# A nanobody against A-type ATP synthase subunit F

The target was subunit F of an archaeal A-type ATP synthase.

Target sequence: MKRIAVLGTEEFAVGFRLAGIRDVHLAEGNVLSQARSIMQDRELGIVVMDEASFSRVPEDFRPELENSIDPVLVVLSAAGAGQESLRKQIIKAVGVDLMKGETA

Starting nanobody, numbered sequentially along the chain: QVQLVESGGGLVQPGGSLRLSCAASGSGINILLMGWYRQAPGEQRESVASMIGDELIEYADSVKGRFTISRDNAKNTVALQMNSLKPEDTAVYYCHAVIRRRGRAGEYWGQGTQVTVSS

Backbone model:
Amino acid sequence: MKRIAVLGTEEFAVGFRLAGIRDVHLAEGNVLSQARSIMQDRELGIVVMDEASFSRVPEDFRPELENSIDPVLVVLSAAGAGQESLRKQIIKAVGVDLMKGETA
Amino acid sequence: QVQLVESGGGLVQPGGSLRLSCAASGSGINILLMGWYRQAPGEQRESVASMIGDELIEYADSVKGRFTISRDNAKNTVALQMNSLKPEDTAVYYCHAVIRRRGRAGEYWGQGTQVTVSS
Repeated sequence: MKRIAVLGTEEFAVGFRLAGIRDVHLAEGNVLSQARSIMQDRELGIVVMDEASFSRVPEDFRPELENSIDPVLVVLSAAGAGQESLRKQIIKAVGVDLMKGETA
Repeated sequence: QVQLVESGGGLVQPGGSLRLSCAASGSGINILLMGWYRQAPGEQRESVASMIGDELIEYADSVKGRFTISRDNAKNTVALQMNSLKPEDTAVYYCHAVIRRRGRAGEYWGQGTQVTVSS
């Protein structure tokens, strides 16, 4: 089973660390460079970012991250963060990635 | 082909226990998420337990403290230990996984195993 990594604000990241996730990174400085570095790890299947951290990625480069299928990127929005489980968010991300892959 | 095969269902009295197992098979598969859903007659299928990224576990509120999802020793296998079973746990239990294969990720479902909790 592939592992999960998190890249986000301190408040976002702390929640995952308390849940027992070991591969947790704070979004600091060049978030695009951080995301690229994390996504090179072939043992990761899923990378999770909060929406605020993802919005710090320059707009022209967001498709590079969103279109990744290895690992899959999941961006959690503030609107969906309250009650929606991570399982549901992963399933949504996988469905979106399939459509993008088919149109490419 | 990717296949999910459940086992371990059956009939048990209230307060009893069952252990479900699910094995994923196929060449070149990478499991992102694996777990269990259940569906009682006339109801919507609901998530019971999920293992995400080999570290994060989510449970339905109705089963917390009674059910435990774990990795089995066998490759690509998860188990669901169900303790203190109640009549309302009666359902068909489906293995569910999100699997990447040949550059694509998708959802996969097992055929289901019946769990009946009845005096």

All structures here were computed, and every binding outcome was judged from their interfaces rather than measured.

## The CDR loops and the target's helix and turns

For S50G, binding to the target was predicted to be lower than for the starting design, which remained the reference. The binder's S50, in CDR2, had only grazed the target's R87, and glycine made no steady contact. Although the binder's D54 and E58 gained backbone hydrogen bonds, its Y37 lost a hydrogen bond to R87 and its S47 stopped packing there, suggesting a looser hold on that arginine.

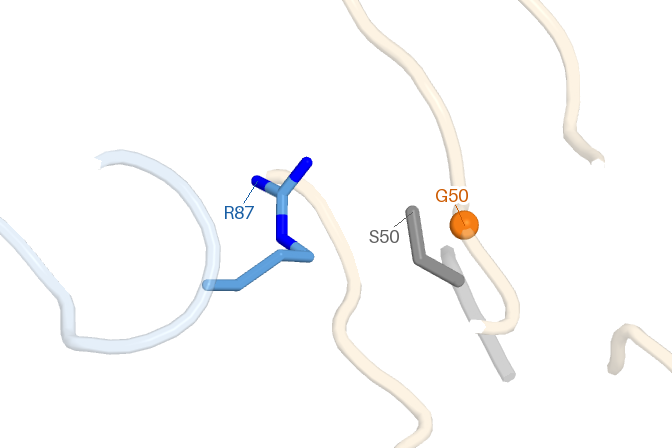
S50G beside the target's R87, with the old side chain gray, the new one orange and target residues blue. Throughout, dashed lines are the polar contacts of just the one model drawn; the text goes by what most predictions agree on, which may be fewer bonds.

The L33D mutation improved predicted binding relative to the reference. In CDR1, leucine had packed against the target's R87 without answering its charge. Aspartate formed a salt bridge with it and packed on the target's I91, one helical turn away, as the pose shifted. Charge pairing probably explained the gain, and this mutant became the reference.

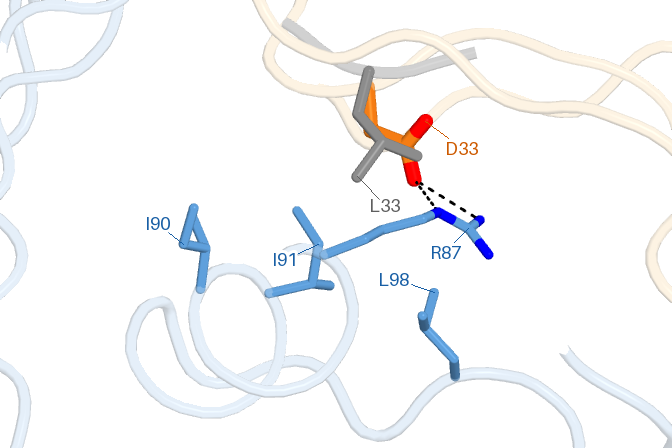
L33D with the target's R87, I90 and I91.

For the binder carrying G103R, modelled association was favored over the reference, and the mutation was carried forward. This CDR3 glycine had brushed the target's I69, while arginine found no steady partner. The contacts did not explain the improvement.

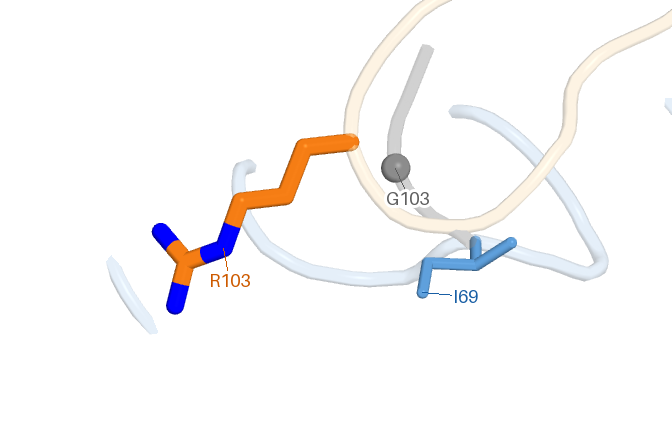
G103R with the target's I69.

What N30R did to predicted binding was reduce it sharply. The CDR1 asparagine had hydrogen-bonded to the backbone of the target's G45 and I69 and packed on its D70. With arginine, no reliable pose emerged. A long, charged side chain may not have fitted where a short amide lay close to the target's main chain.

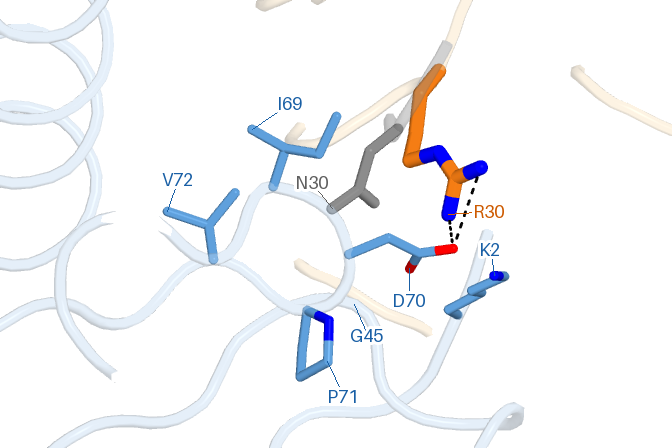
N30R with the target's G45, I69 and D70.

The I31D+I52Q mutant was dropped, with far weaker predicted binding and no dependable pose. The binder's I31 had scarcely reached the target's M1, but its I52, in CDR2, had packed on the helix residues R87, I90 and I91. Placing a polar amide against two isoleucines was a plausible cost, though the two mutations were not tested separately.

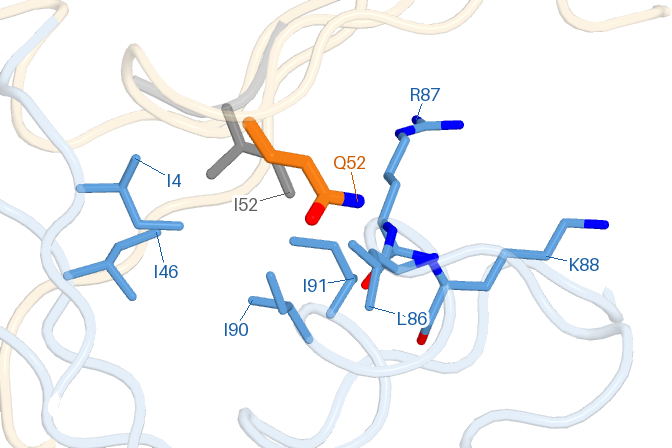
I52Q, laid onto the reference pose, with the target's R87, I90 and I91.

In predicted binding, the R100P mutant was impaired. Proline at this CDR3 position packed on the target's I69 and V72, just as arginine had. Elsewhere, some contacts formed, while the binder's L32 left V72 and its N76 lost a hydrogen bond to the backbone of the target's M1. Proline's constraint on the loop might have been responsible, but the local contacts gave no clear reason.

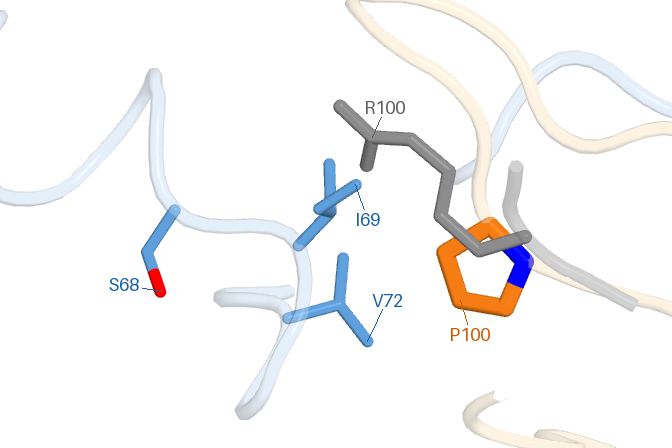
R100P with the target's I69 and V72.

## CDR2 and the target's N-terminal strand

For G28S+G53F, binding was predicted to be higher, and the pair entered the reference. Position 28, in CDR1, made no steady contact either way. In CDR2, glycine 53 had merely skimmed the target's first residues, whereas phenylalanine packed on M1, K2, R3, I4, G45 and I46. The pose shifted: the binder's N30 gave up its hydrogen bonds, its I52 reached the target's I4, and its E55 hydrogen-bonded to the I4 backbone. A broad ring lying across these strand residues seemed the likelier contributor, although this mutant alone could not establish that.

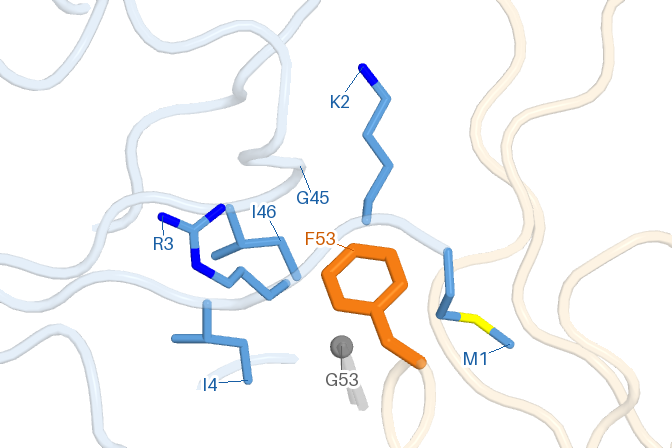
G53F with the target's M1 to I4, G45 and I46.

The E55D mutation weakened predicted binding relative to the reference. Aspartate kept glutamate's packing on the target's R3, I4 and I21, along with the hydrogen bond to the I4 backbone. However, the binder's F53 and framework residue R71 both lost touch with the target's M1. The shorter side chain may have kept its own contacts at the price of displacing others.

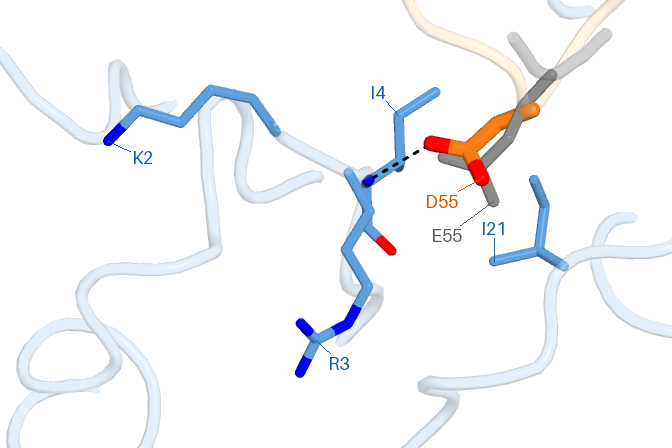
E55D with the target's R3, I4 and I21.

For the binder carrying F53L+E58L, modelled association was strongly disfavored, and no pose could be assigned with confidence. One mutation replaced the ring on the target's strand with a smaller, branched side chain. The other removed a CDR2 glutamate that had formed a salt bridge with the target's R87 and a hydrogen bond with its S85. Either loss could have accounted for the result.

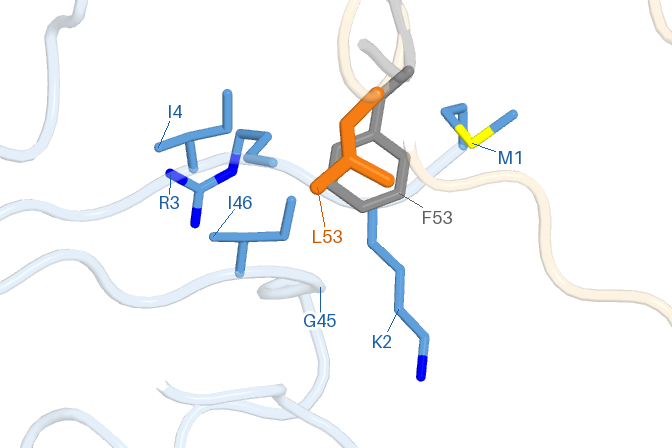
F53L with the target's M1 to I4, G45 and I46.

## The helix face from R87 to V94

The effect of D33F on predicted binding was a large reduction. Phenylalanine packed on the target's I91 and V94, but the salt bridge with R87 was gone and the pose shifted. The binder's L32 also left V94, and its V98 left I91. Since both leucine and phenylalanine had fared worse than aspartate here, the position appeared to favor charge pairing over hydrophobic bulk.

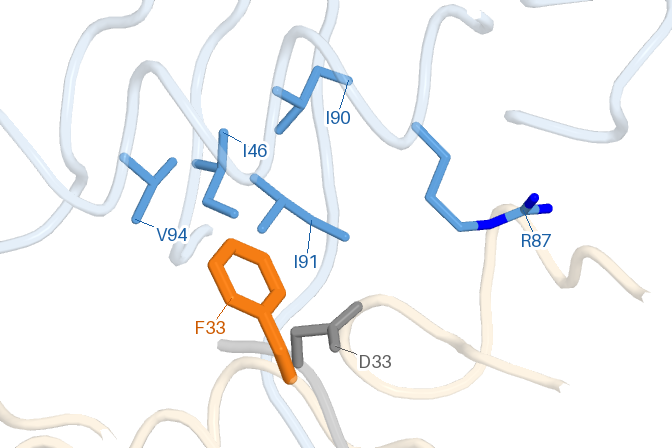
D33F with the target's R87, I91 and V94.

The S50G+V98L mutant was set aside, as it was predicted to bind worse. In the reference, the binder's S50 now hydrogen-bonded to the target's R87, which glycine could not do with no side chain. In CDR3, leucine 98 packed on the target's V94 instead of valine's partners, I91 and V96. The earlier S50G result made glycine a suspect, but the cost could not be divided between the mutations.

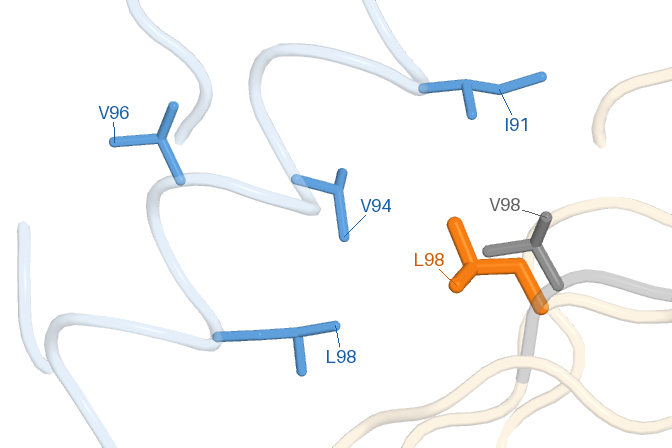
V98L with the target's I91, V94 and V96.

As for modelled binding, the G106L mutant was essentially unchanged, so the reference stood. The CDR3 glycine had lightly touched the target's V96, and leucine did no more against its M99. At the rim of the interface, extra hydrophobic surface apparently found little to pack against.

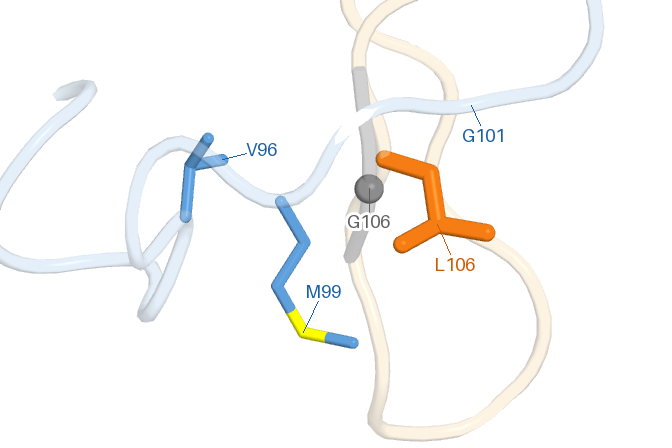
G106L with the target's V96 and M99.

For S50Y, binding was predicted to be far lower, and the model settled on no trustworthy pose. Serine had both packed on the target's R87 and hydrogen-bonded to it. Tyrosine also carries a hydroxyl, but at the far end of a rigid ring, which probably crowded the arginine.

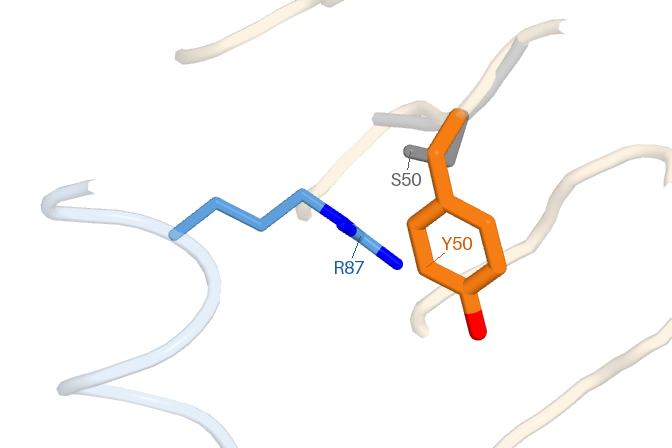
S50Y, laid onto the reference pose, with the target's R87.

The S50Q+D54S mutations together weakened predicted binding. Glutamine still packed on the target's R87 but lacked serine's hydrogen bond, while position 54 stayed in marginal contact with the target's M1. The binder's F53 and R71 also lost their packing on M1. Although S50Q was not isolated, the results with glycine, tyrosine and glutamine were all consistent with a preference for a small hydroxyl side chain at position 50.

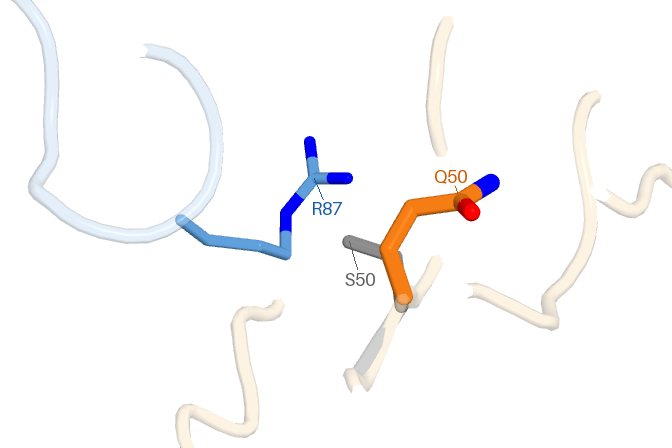
S50Q with the target's R87.

## Between the strand and the helix

For the binder carrying L56V+R102L, computed association was heavily disfavored relative to the reference. The CDR2 leucine at 56 had spanned the target's I4, I21 and R87, whereas the shorter valine reached only R87. Position 102, in CDR3, hardly touched the target's I69 with either side chain. Lost hydrophobic packing at 56 was the more visible explanation, though removing the charge at 102 might also have mattered.

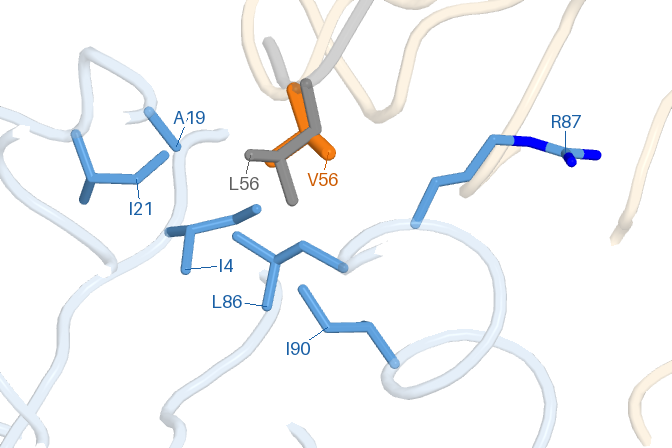
L56V with the target's I4, I21 and R87.

What F53G did to predicted binding was reduce it greatly. Glycine only skimmed the strand, and the pose shifted again. The binder's N30 regained its old hydrogen bonds, while its I52 and E55 lost their hold on the target's I4. Because S28 was still present, this reversal isolated the phenylalanine and supported it as the main source of the gain from G28S+G53F.

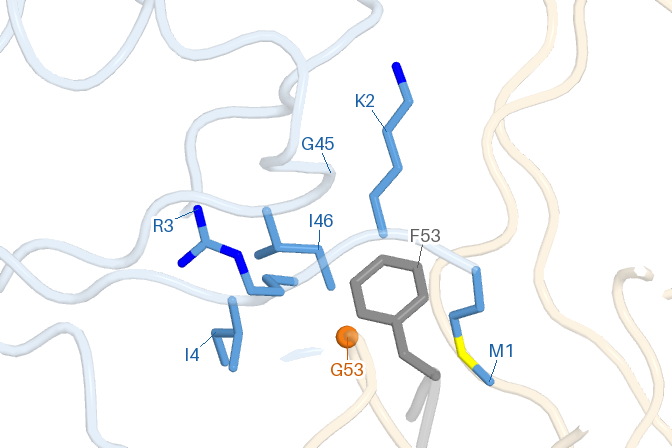
F53G with the target's M1 to I4, G45 and I46.

The D33E+F53Q mutant was discarded, with much poorer predicted binding. In a shifted pose, glutamate 33 packed on the target's I91 but made no salt bridge with R87, despite keeping the negative charge. Glutamine 53 retained most of the ring's partners, apart from M1, and hydrogen-bonded to the backbone of the target's K2. Similar charge and similar contacts were apparently not enough, though neither mutation could be blamed alone.

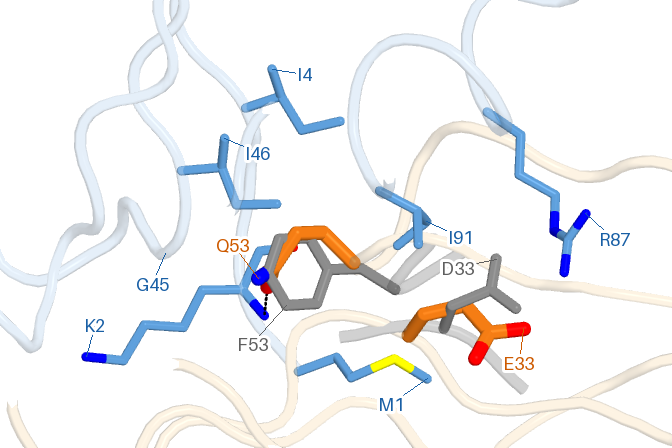
D33E+F53Q with the target's K2, I4, I46, R87 and I91.

In predicted binding, the F53E+E55K mutant was severely impaired, and it gave no credible pose. Glutamate put a charge where the ring had covered the target's I4 and I46, and lysine reversed the charge beside the target's R3. Burial of the acid, repulsion between the basic side chains, or both could have been responsible.

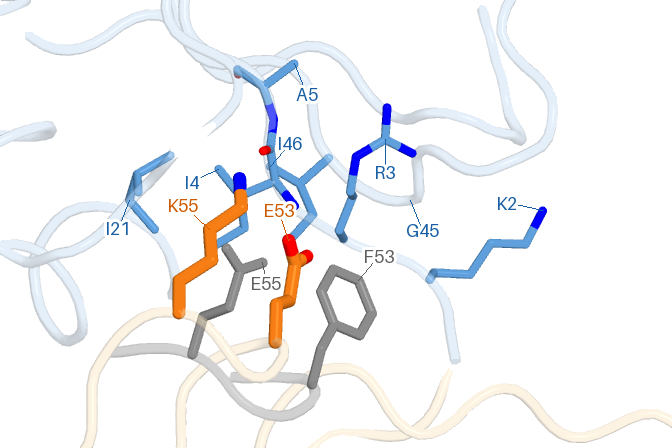
F53E+E55K, laid onto the reference pose, with the target's R3, I4 and I46.

## The resulting interface

The best design carried G28S, L33D, G53F and G103R. It was predicted to bind far better than the starting nanobody, with a confidently modelled interface.

Final sequence: QVQLVESGGGLVQPGGSLRLSCAASGSSINILDMGWYRQAPGEQRESVASMIFDELIEYADSVKGRFTISRDNAKNTVALQMNSLKPEDTAVYYCHAVIRRRRRAGEYWGQGTQVTVSS

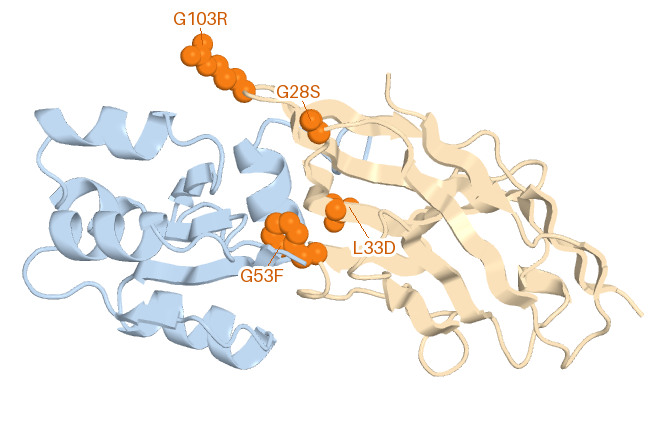
The whole final complex, with the target pale blue, the binder pale orange and side chains that differ from the start as orange spheres.

The predictions favored a binder that held two neighboring sites on the target. At the helix, the target's R87 was best met by a short acid at binder position 33 and a small hydroxyl at 50, with the binder's E58 supplying another salt bridge. The binder's L32, I52 and V98 covered the nearby hydrophobic face formed by the target's I90, I91, V94 and V96.

At the N-terminal strand, the predictions favored phenylalanine at binder position 53, lying across the target's M1 to I4, G45 and I46, and glutamate over aspartate at 55. The binder's L56 linked the two sites, although the evidence for it, as for I52, E58 and V98, came only from contacts and double mutants. In CDR3, arginine was preferred to proline at 100 and to glycine at 103, for reasons the contacts left unclear.

The changes to avoid, by these predictions, were hydrophobic residues at 33, glycine or bulk at 50, arginine at 30 and loss of the ring at 53. Adding hydrophobic surface at the rim, at position 106, brought no predicted benefit.